# Editing a nanobody against a TPR-repeat protein

The target was a tetratricopeptide repeat (TPR) protein from Methanothrix harundinacea, possibly one domain of a larger chain.

Target sequence: MKRPSEALDCYDVAAGIDPTDGAVWRNRGTILQSLGRLEEAVESYDRALAIDPASADLWYIRGTALDGLMRHEEAIESYDSALAINPGDARSWNRKGDAFYKLGQHRKAVECYDKFIELSSR

Starting nanobody (VHH) sequence: QVQLVESGGGSVQAGGSLRLSCVASGDTFNIFLFGWFRQAPGKEREGVAALFRDDGSTYYADSVKGRFTVSLDNAKNTVYLQMNSLKPEDTALYYCAALAMEEGGSGYETTEVYWGQGTQVTVSA

Predicted starting complex, target first:
């Protein structure tokens, strides 16, 4: 990707032509996230999830954008959706632990980190 | 980078005590959680004790609750595991771990786990 703003313009055009292309919305969201436009990134991820709700990776990425917005409870819900699809995803356990830690819920954070470490040691 | 060095392992009779130490060095500023883990032969690594640096709160696996105590000496960057009333089931390789937050892609923090080399604890019946 040469320049994020040029790539974003391309994905905006592509979404105008075919708004049912989930990959377009996902890619738009990742560019917006790299630009720090996190609310718009979450909106794009939600459009992609409306098209394909069974993507663990997309739920995970949405969670990271929500954490960046300090919306940690919603991020945990998004990571839980990712884990419902792929419970062996160590990344989602790690991020869920971080979110609980930032919320001051240390016991729940430890439970998540234990799972993250267990899965990472396999 | 963080380096962790455990010491204090050894052999004891059931009912005995041992104190493990773990010295952290390097870029220790971002460490927020110290943990002790153990792995017996043929078993998965399991969490034993955890200590949060910010408030000093501690958490223990049910199997060791009331027998093991984790503590931290911040001045020495040393975390301890006091193990009392040891049982043969406590036999394992014990690892110190440190969890540190570091800035990830797009500026979002992510947790890095650093491990010590492990120290063997053997409890005879």
């Amino acid at each position: 990707m040469k320049r994020p703003s040029e790539a974003l313009d391309c994905y905006d055009v592509a979404a105008g032509i075919d708004p049912t292309d989930g990959a377009v919305w996902r890619n738009r969201g990742t560019i917006l996230q790299s630009l720090g436009r996190l609310e718009e990134a979450v909106e794009s991820y939600d459009r992609a999830l409306a098209i394909d709700p069974a993507s663990a990776d997309l739920w995970y990425i949405r969670g990271t954008a929500l954490d960046g917005l300090m919306r940690h409870e919603e991020a945990i819900e998004s990571y839980d959706s990712a884990l419902a699809i792929n419970p062996g995803d160590a990344r989602s356990w790690n991020r869920k632990g971080d979110a609980f830690y930032k919320l001051g819920q240390h016991r729940k954070a430890v439970e998540c980190y234990d799972k993250f470490i267990e899965l990472s040691s396999r | 980078q963080v380096q962790l060095v455990e010491s204090g392992g050894g052999s004891v009779q059931a009912g005995g005590s041992l104190r493990l130490s773990c010295v952290a060095s390097g870029d220790t500023f971002n460490i927020f959680l110290f943990g002790w883990f153990r792995q017996a032969p043929g078993k998965e690594r399991e969490g034993v004790a955890a200590l949060f640096r910010d408030d000093g709160s501690t958490y223990y696996a049910d199997s060791v609750k009331g027998r093991f105590t984790v503590s931290l000496d911040n001045a020495k960057n040393t975390v301890y595991l006091q193990m009392n009333s040891l049982k043969p089931e406590d036999t394992a390789l014990y690892y110190c771990a440190a969890l540190a937050m570091e800035e990830g892609g797009s500026g979002y923090e992510t947790t890095e786990v650093y491990w010590g080399q492990g120290t063997q604890v053997t409890v005879s019946a």

The site lay mainly on the target's C-terminal helices, from around Arg95 to the end of the chain. Residues are numbered sequentially along each chain, not by an antibody scheme. All structures and binding effects are model predictions, and experiments might show otherwise. Each trial edited the best design so far, called the parent.

## Trial 1. Glu109Pro

Glu109 in the binder's CDR3 formed a salt bridge with target Lys102 and a backbone hydrogen bond to Arg95. Predicted affinity diminished versus the parent. Proline kept the backbone bond but lost the salt bridge, and binder Met101 left target Tyr101. The missing charge or proline's rigidity may have been responsible.

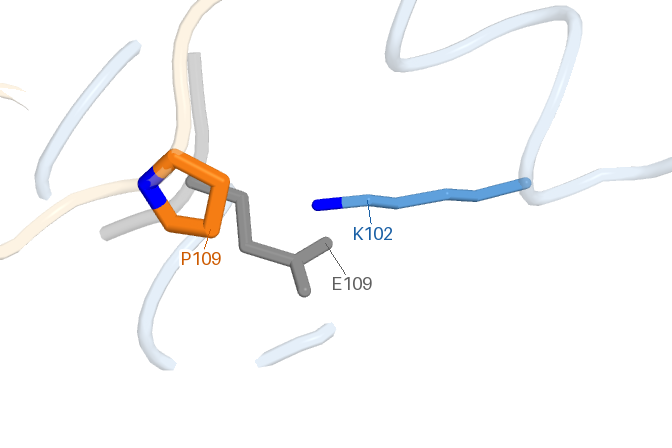
Glu109Pro beside target Lys102, with the old side chain gray, the new one orange and target residues blue. Dashes in these pictures mark polar contacts in a single prediction; some don't hold up in repeat predictions, and the text doesn't count them.

## Trial 2. Phe32Tyr+Ser106Thr+Thr111Arg

In the binder, CDR1 Phe32 rested against target Tyr101 and Tyr113, CDR3 Ser106 had no persistent contact, and Thr111 hydrogen-bonded to target Asp98. Together the edits were predicted to hinder binding severely. The variant could not be placed reliably, leaving no contacts from which to assign a cause.

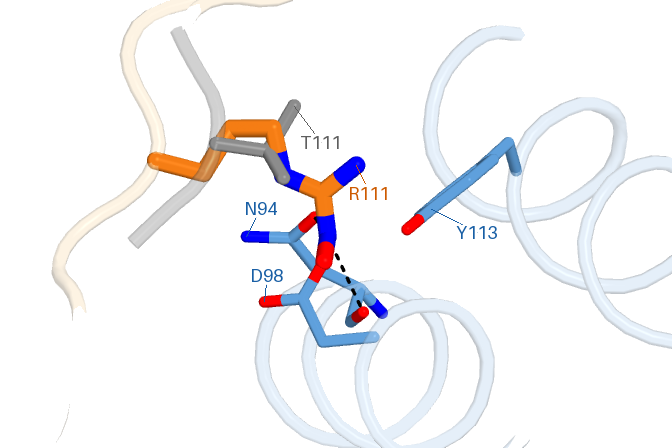
Thr111Arg with target Asn94, Asp98 and Tyr113.

## Trial 3. Phe32Ile+Asp55Glu+Tyr59Ile

Binder Phe32 met the two target tyrosines, while in CDR2 Asp55 hydrogen-bonded to target His106 and Tyr59 covered His106, Arg107 and Val110. With these edits included, the binder was expected to underperform the parent by a wide margin. No dependable complex emerged, and the three effects could not be separated.

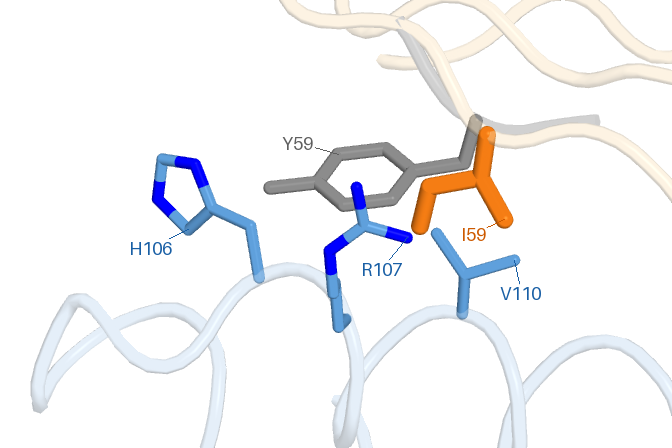
Tyr59Ile with target His106, Arg107 and Val110.

## Trial 4. Asp55Thr

Binder Asp55 made a hydrogen bond to target His106. Following this single edit, computed affinity decreased sharply, and the binding mode became uncertain. Neutral, branched threonine probably could not replace the carboxylate beside the histidine, or disturbed the CDR2 turn.

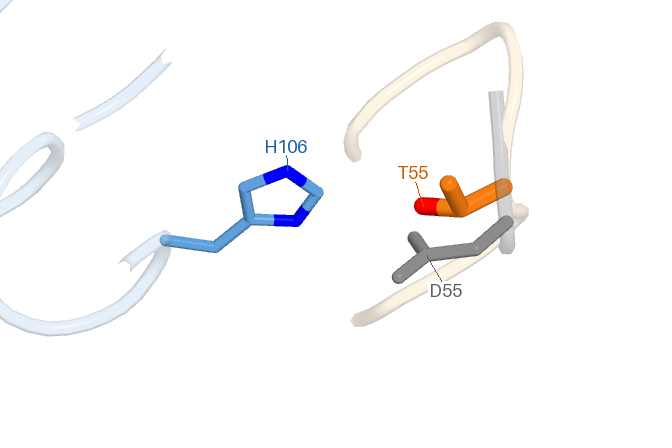
Asp55Thr beside target His106.

## Trial 5. Tyr108Arg+Thr111Asn

Binder Tyr108 lay against target Arg95, and Thr111 bonded to Asp98. Modelled affinity fell below the parent's. Arg108 made backbone hydrogen bonds to target Tyr60 and Arg95, while Asn111 engaged Asn94 and Asp98. The binder shifted, however, breaking its Glu44 salt bridge to target Arg122 and its Asp55 bond to His106. Those losses may have outweighed the new contacts.

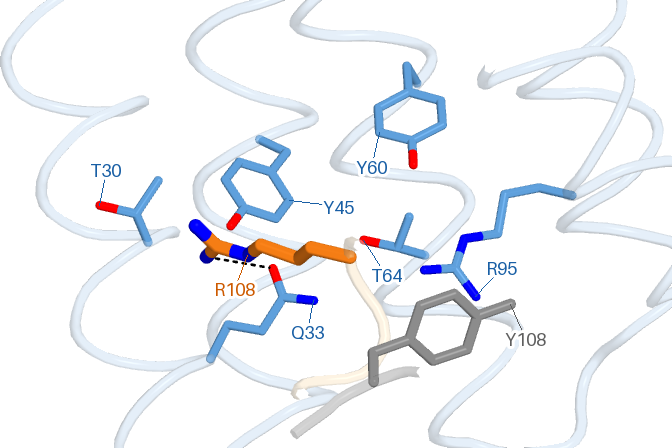
Tyr108Arg with target Thr30, Gln33, Tyr45, Tyr60, Thr64 and Arg95, the parent superposed on the variant's pose.

## Trial 6. Met101Leu

Met101 in the binder's CDR3 nestled against target Asp98, Tyr101 and Lys102. For this binder, the edit was predicted to hinder binding. Leucine only grazed Asp98 and Tyr101, and the binder's Asp55 bond to target His106 disappeared. Methionine's longer, flexible chain likely reached a surface that branched leucine could not.

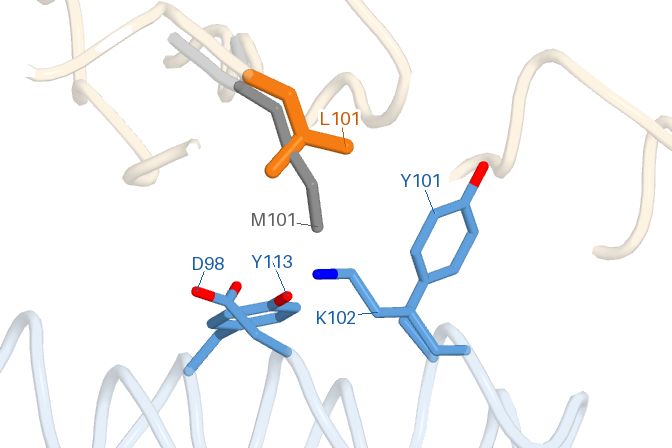
Met101Leu with target Asp98, Tyr101, Lys102 and Tyr113.

## Trial 7. Ser57Arg+Tyr59His

Binder Ser57 hydrogen-bonded to target His106, and Tyr59 spanned His106, Arg107 and Val110. A binder carrying both edits was expected to fall far short of the parent. Its placement was unreliable. An arginine near target Arg107 or a smaller ring at 59 could each have been unfavorable.

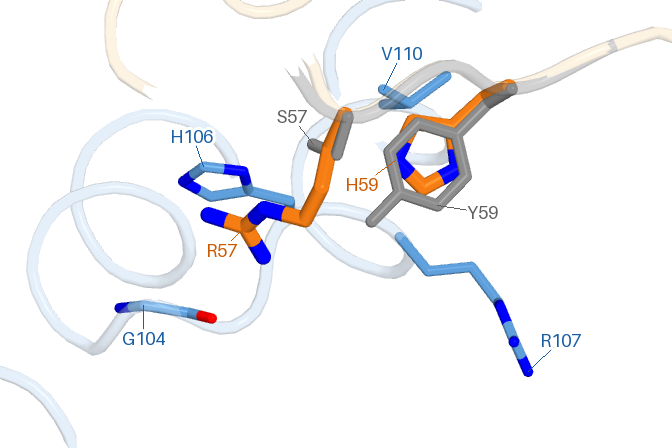
Ser57Arg+Tyr59His with target Gly104, His106, Arg107 and Val110, the variant superposed on the parent's pose.

## Trial 8. Leu99Phe

Leu99 in the binder's CDR3 touched target Tyr113. With the parent as reference, predicted affinity increased. Phenylalanine kept that contact and also reached Ile117, suggesting that the larger ring filled more of this hydrophobic face. The edit was carried forward.

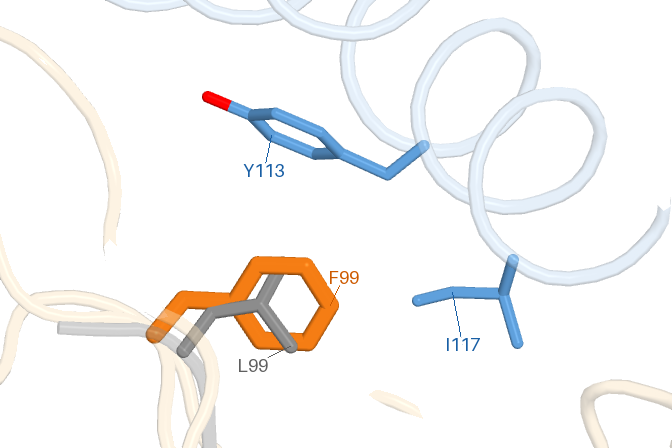
Leu99Phe with target Tyr113 and Ile117.

## Trial 9. Thr111Ala

Binder Thr111 hydrogen-bonded to target Asp98. Computed affinity was retained at about the parent's level. Ala111 bonded through the backbone to Asn94 and Asp98 and touched target Tyr113, while binder Thr110 gained a bond to Asp98. These contacts apparently compensated for the missing hydroxyl. The parent stayed unchanged.

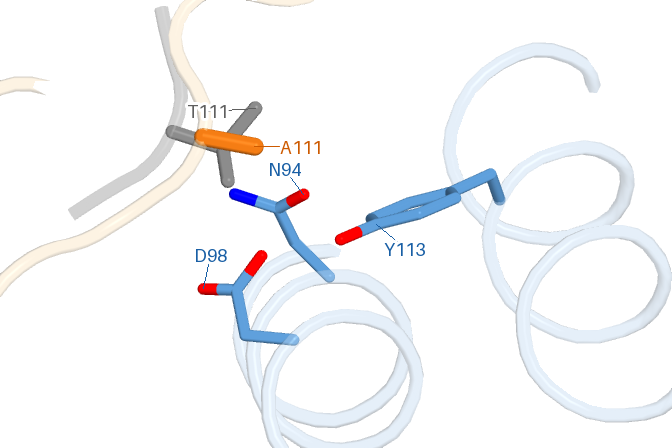
Thr111Ala with target Asn94, Asp98 and Tyr113.

## Trial 10. Phe32Ile+Gly104Arg

Binder Phe32 contacted target Tyr101 and Tyr113, whereas Gly104 in CDR3 had no lasting partner. The pair was predicted to help binding and was carried forward. Ile32 touched only Tyr101, and Arg104 made no stable contact. Binder Thr111 gained a bond to target Asn94, and Glu109 exchanged its Lys102 salt bridge for a backbone bond. CDR3 may have settled differently, but the contacts did not clearly explain the gain.

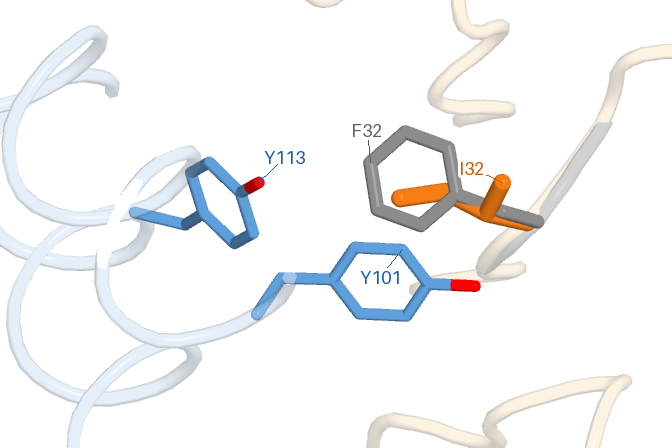
Phe32Ile with target Tyr101 and Tyr113.

## Trial 11. Ala50Val

In this parent, CDR2 Ala50 touched target Val110. With the edit included, the binder was expected to track the parent closely. Valine made the same contact, so the extra bulk seemed tolerated without benefit. Alanine was kept.

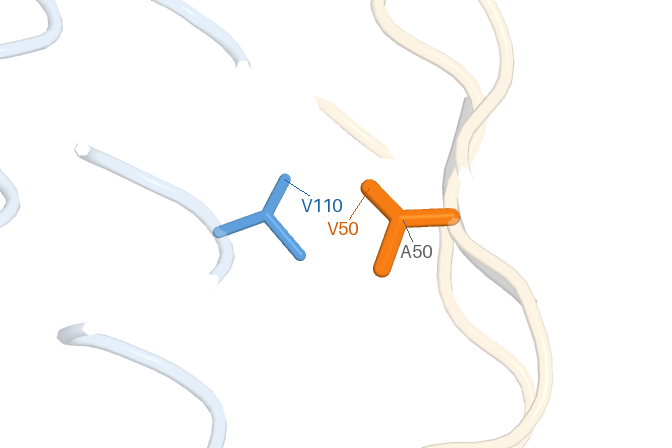
Ala50Val beside target Val110.

## Trial 12. Asp55Gln

Binder Asp55 still hydrogen-bonded to target His106. Modelled affinity decreased following the edit. Glutamine formed no persistent contact with the target. Taken with the threonine result, this suggested that the position needed aspartate's charge, its geometry or both.

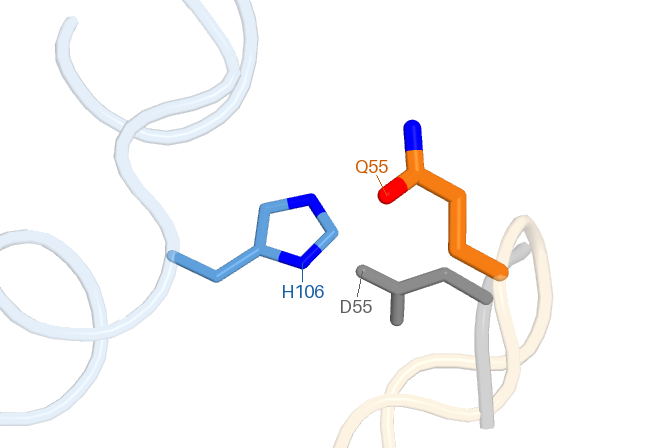
Asp55Gln beside target His106.

## Trial 13. Ile32Phe+Thr110Gly+Thr111Ser

Binder Ile32 touched target Tyr101, Thr110 lay against Arg95, and Thr111 bonded to Asn94, Arg95 and Asp98. Predicted affinity improved over the parent, and all three edits were carried forward. The restored Phe32 regained target Tyr113, Ser111 preserved the hydrogen bonds, and Gly110 only brushed Arg95 and Asp98. Binder Phe99 also reached target Phe116, and framework Arg45 reached Ser121. Renewed aromatic packing and a less crowded CDR3 were both plausible causes, though no edit was isolated.

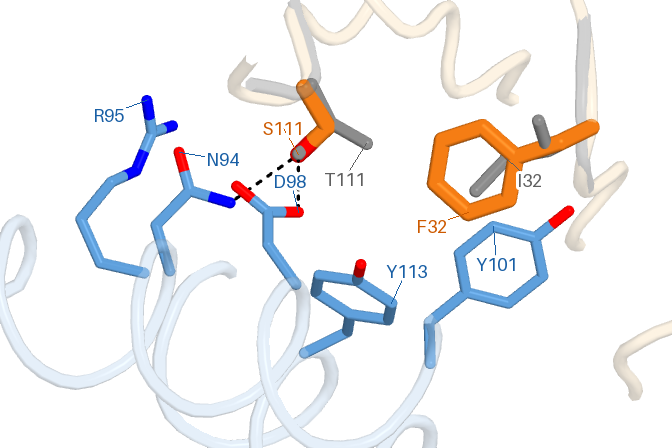
Thr111Ser and Ile32Phe with target Asn94, Arg95, Asp98, Tyr101 and Tyr113.

## Trial 14. Tyr59Ile

Binder Tyr59 covered target His106, Arg107 and Val110. On its own, this edit was predicted to weaken binding. Isoleucine touched the same residues, but binder Ala50 lost target Val110, Asp55 lost His106, and Arg45 lost Ser121. The broad aromatic ring may have helped seat the neighboring residues.

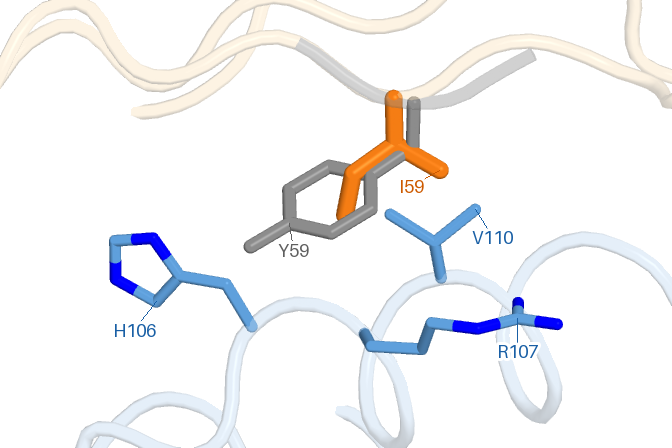
Tyr59Ile with target His106, Arg107 and Val110.

## Trial 15. Asp54Ser+Tyr108Arg+Ser111Thr

In this parent, Asp54 hydrogen-bonded to target His106, Tyr108 rested on Thr64, Asp67 and Arg95, and Ser111 bonded to Asn94, Arg95 and Asp98. With these edits, the binder was expected to do far worse than the parent. No trustworthy arrangement was found. Earlier parents had accommodated Thr111, so suspicion fell more on losing Asp54 or placing an arginine beside target Arg95.

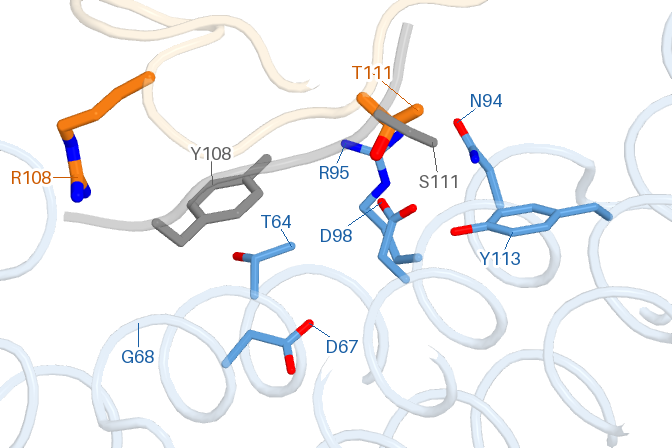
Ser111Thr and Tyr108Arg with target Thr64, Asp67, Gly68, Asn94, Arg95, Asp98 and Tyr113, the variant superposed on the parent's pose.

## Trial 16. Glu109His

Binder Glu109 now held target Lys102 through a backbone hydrogen bond. Computed affinity was roughly maintained, and the parent was kept. Histidine preserved that bond, although binder Arg45 and Phe99 lost target Ser121 and Phe116, respectively. The charge thus seemed dispensable in this parent, and proline's earlier cost may have reflected its rigidity or the salt bridge present then.

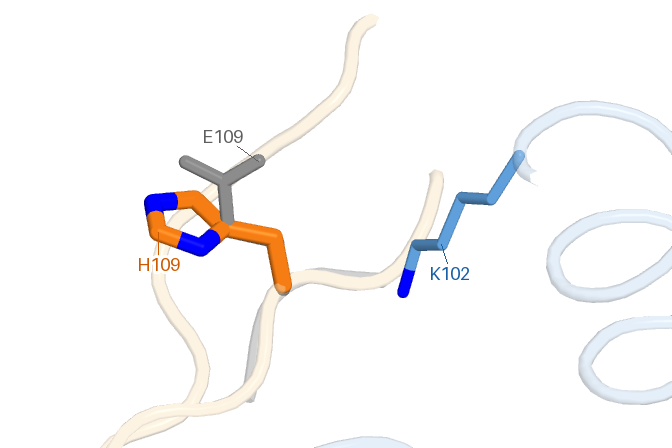
Glu109His beside target Lys102.

## Trial 17. Ser57Asp+Ser106Tyr+Ser111Lys

Binder Ser57 bonded to target His106, binder Ser106 touched target Gln33, and Ser111 bonded to Asn94, Arg95 and Asp98. Predicted affinity dropped far below the parent's. Asp57 kept its bond, but Tyr106 merely skimmed target Ser34. Lys111 retained a bond to Asn94 and leaned on Asp98 and Tyr113, losing the backbone bonds. The binder's Glu44 and Arg45 also lost packing on the last helix. Added bulk in CDR3 may have unseated the binder, though no single edit could be blamed.

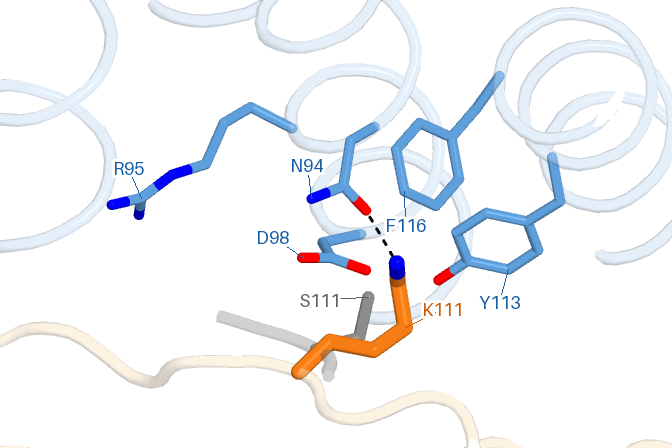
Ser111Lys with target Asn94, Arg95, Asp98, Tyr113 and Phe116.

## The final design and the target's preferences

The best design came from trial 13 and differed from the start by Leu99Phe+Gly104Arg+Thr110Gly+Thr111Ser. It was predicted to bind far better than the starting nanobody, with a confidently modelled interface.

Final sequence: QVQLVESGGGSVQAGGSLRLSCVASGDTFNIFLFGWFRQAPGKEREGVAALFRDDGSTYYADSVKGRFTVSLDNAKNTVYLQMNSLKPEDTALYYCAAFAMEERGSGYEGSEVYWGQGTQVTVSA

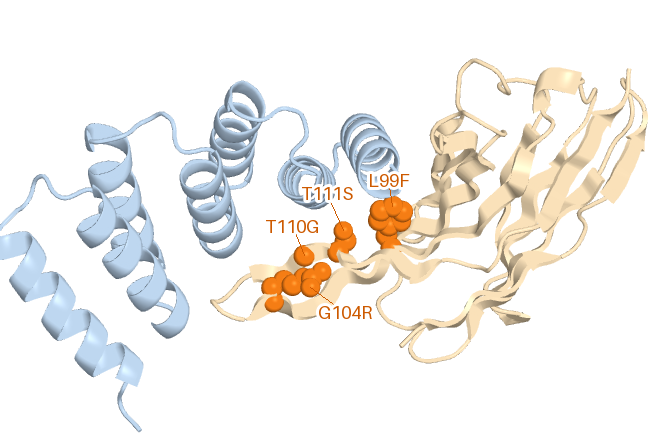
The final complex, with the target pale blue, the binder pale orange and side chains that differ from the start as orange spheres.

The predictions favored hydrophobic coverage of target Tyr101, Tyr113, Phe116 and Ile117. Phenylalanine at binder position 99 gave the only isolated gain, and methionine suited 101 better than leucine. Phe32, Leu33, Phe37, Val113 and Trp115 completed the binder's side of this surface, although Ile32 also appeared in an improved design.

Around target His106 and Val110, the predictions favored keeping CDR2 intact, particularly Asp55 and aromatic Tyr59, with Asp54 and Ser57 adding hydrogen bonds. Beside target Asn94, Arg95 and Asp98, they favored a small residue at binder position 111 that allowed backbone bonding. Binder position 50 tolerated valine and 109 histidine. Arg104 was carried along without a demonstrated role, close to the like-charged target Arg95.

The edits to avoid, on these predictions, were replacing the binder's Asp55, or introducing Ile59, Leu101 or Pro109. Arginine at 57 or 108 and long basic side chains at 111 were also suspect, but appeared only in combinations.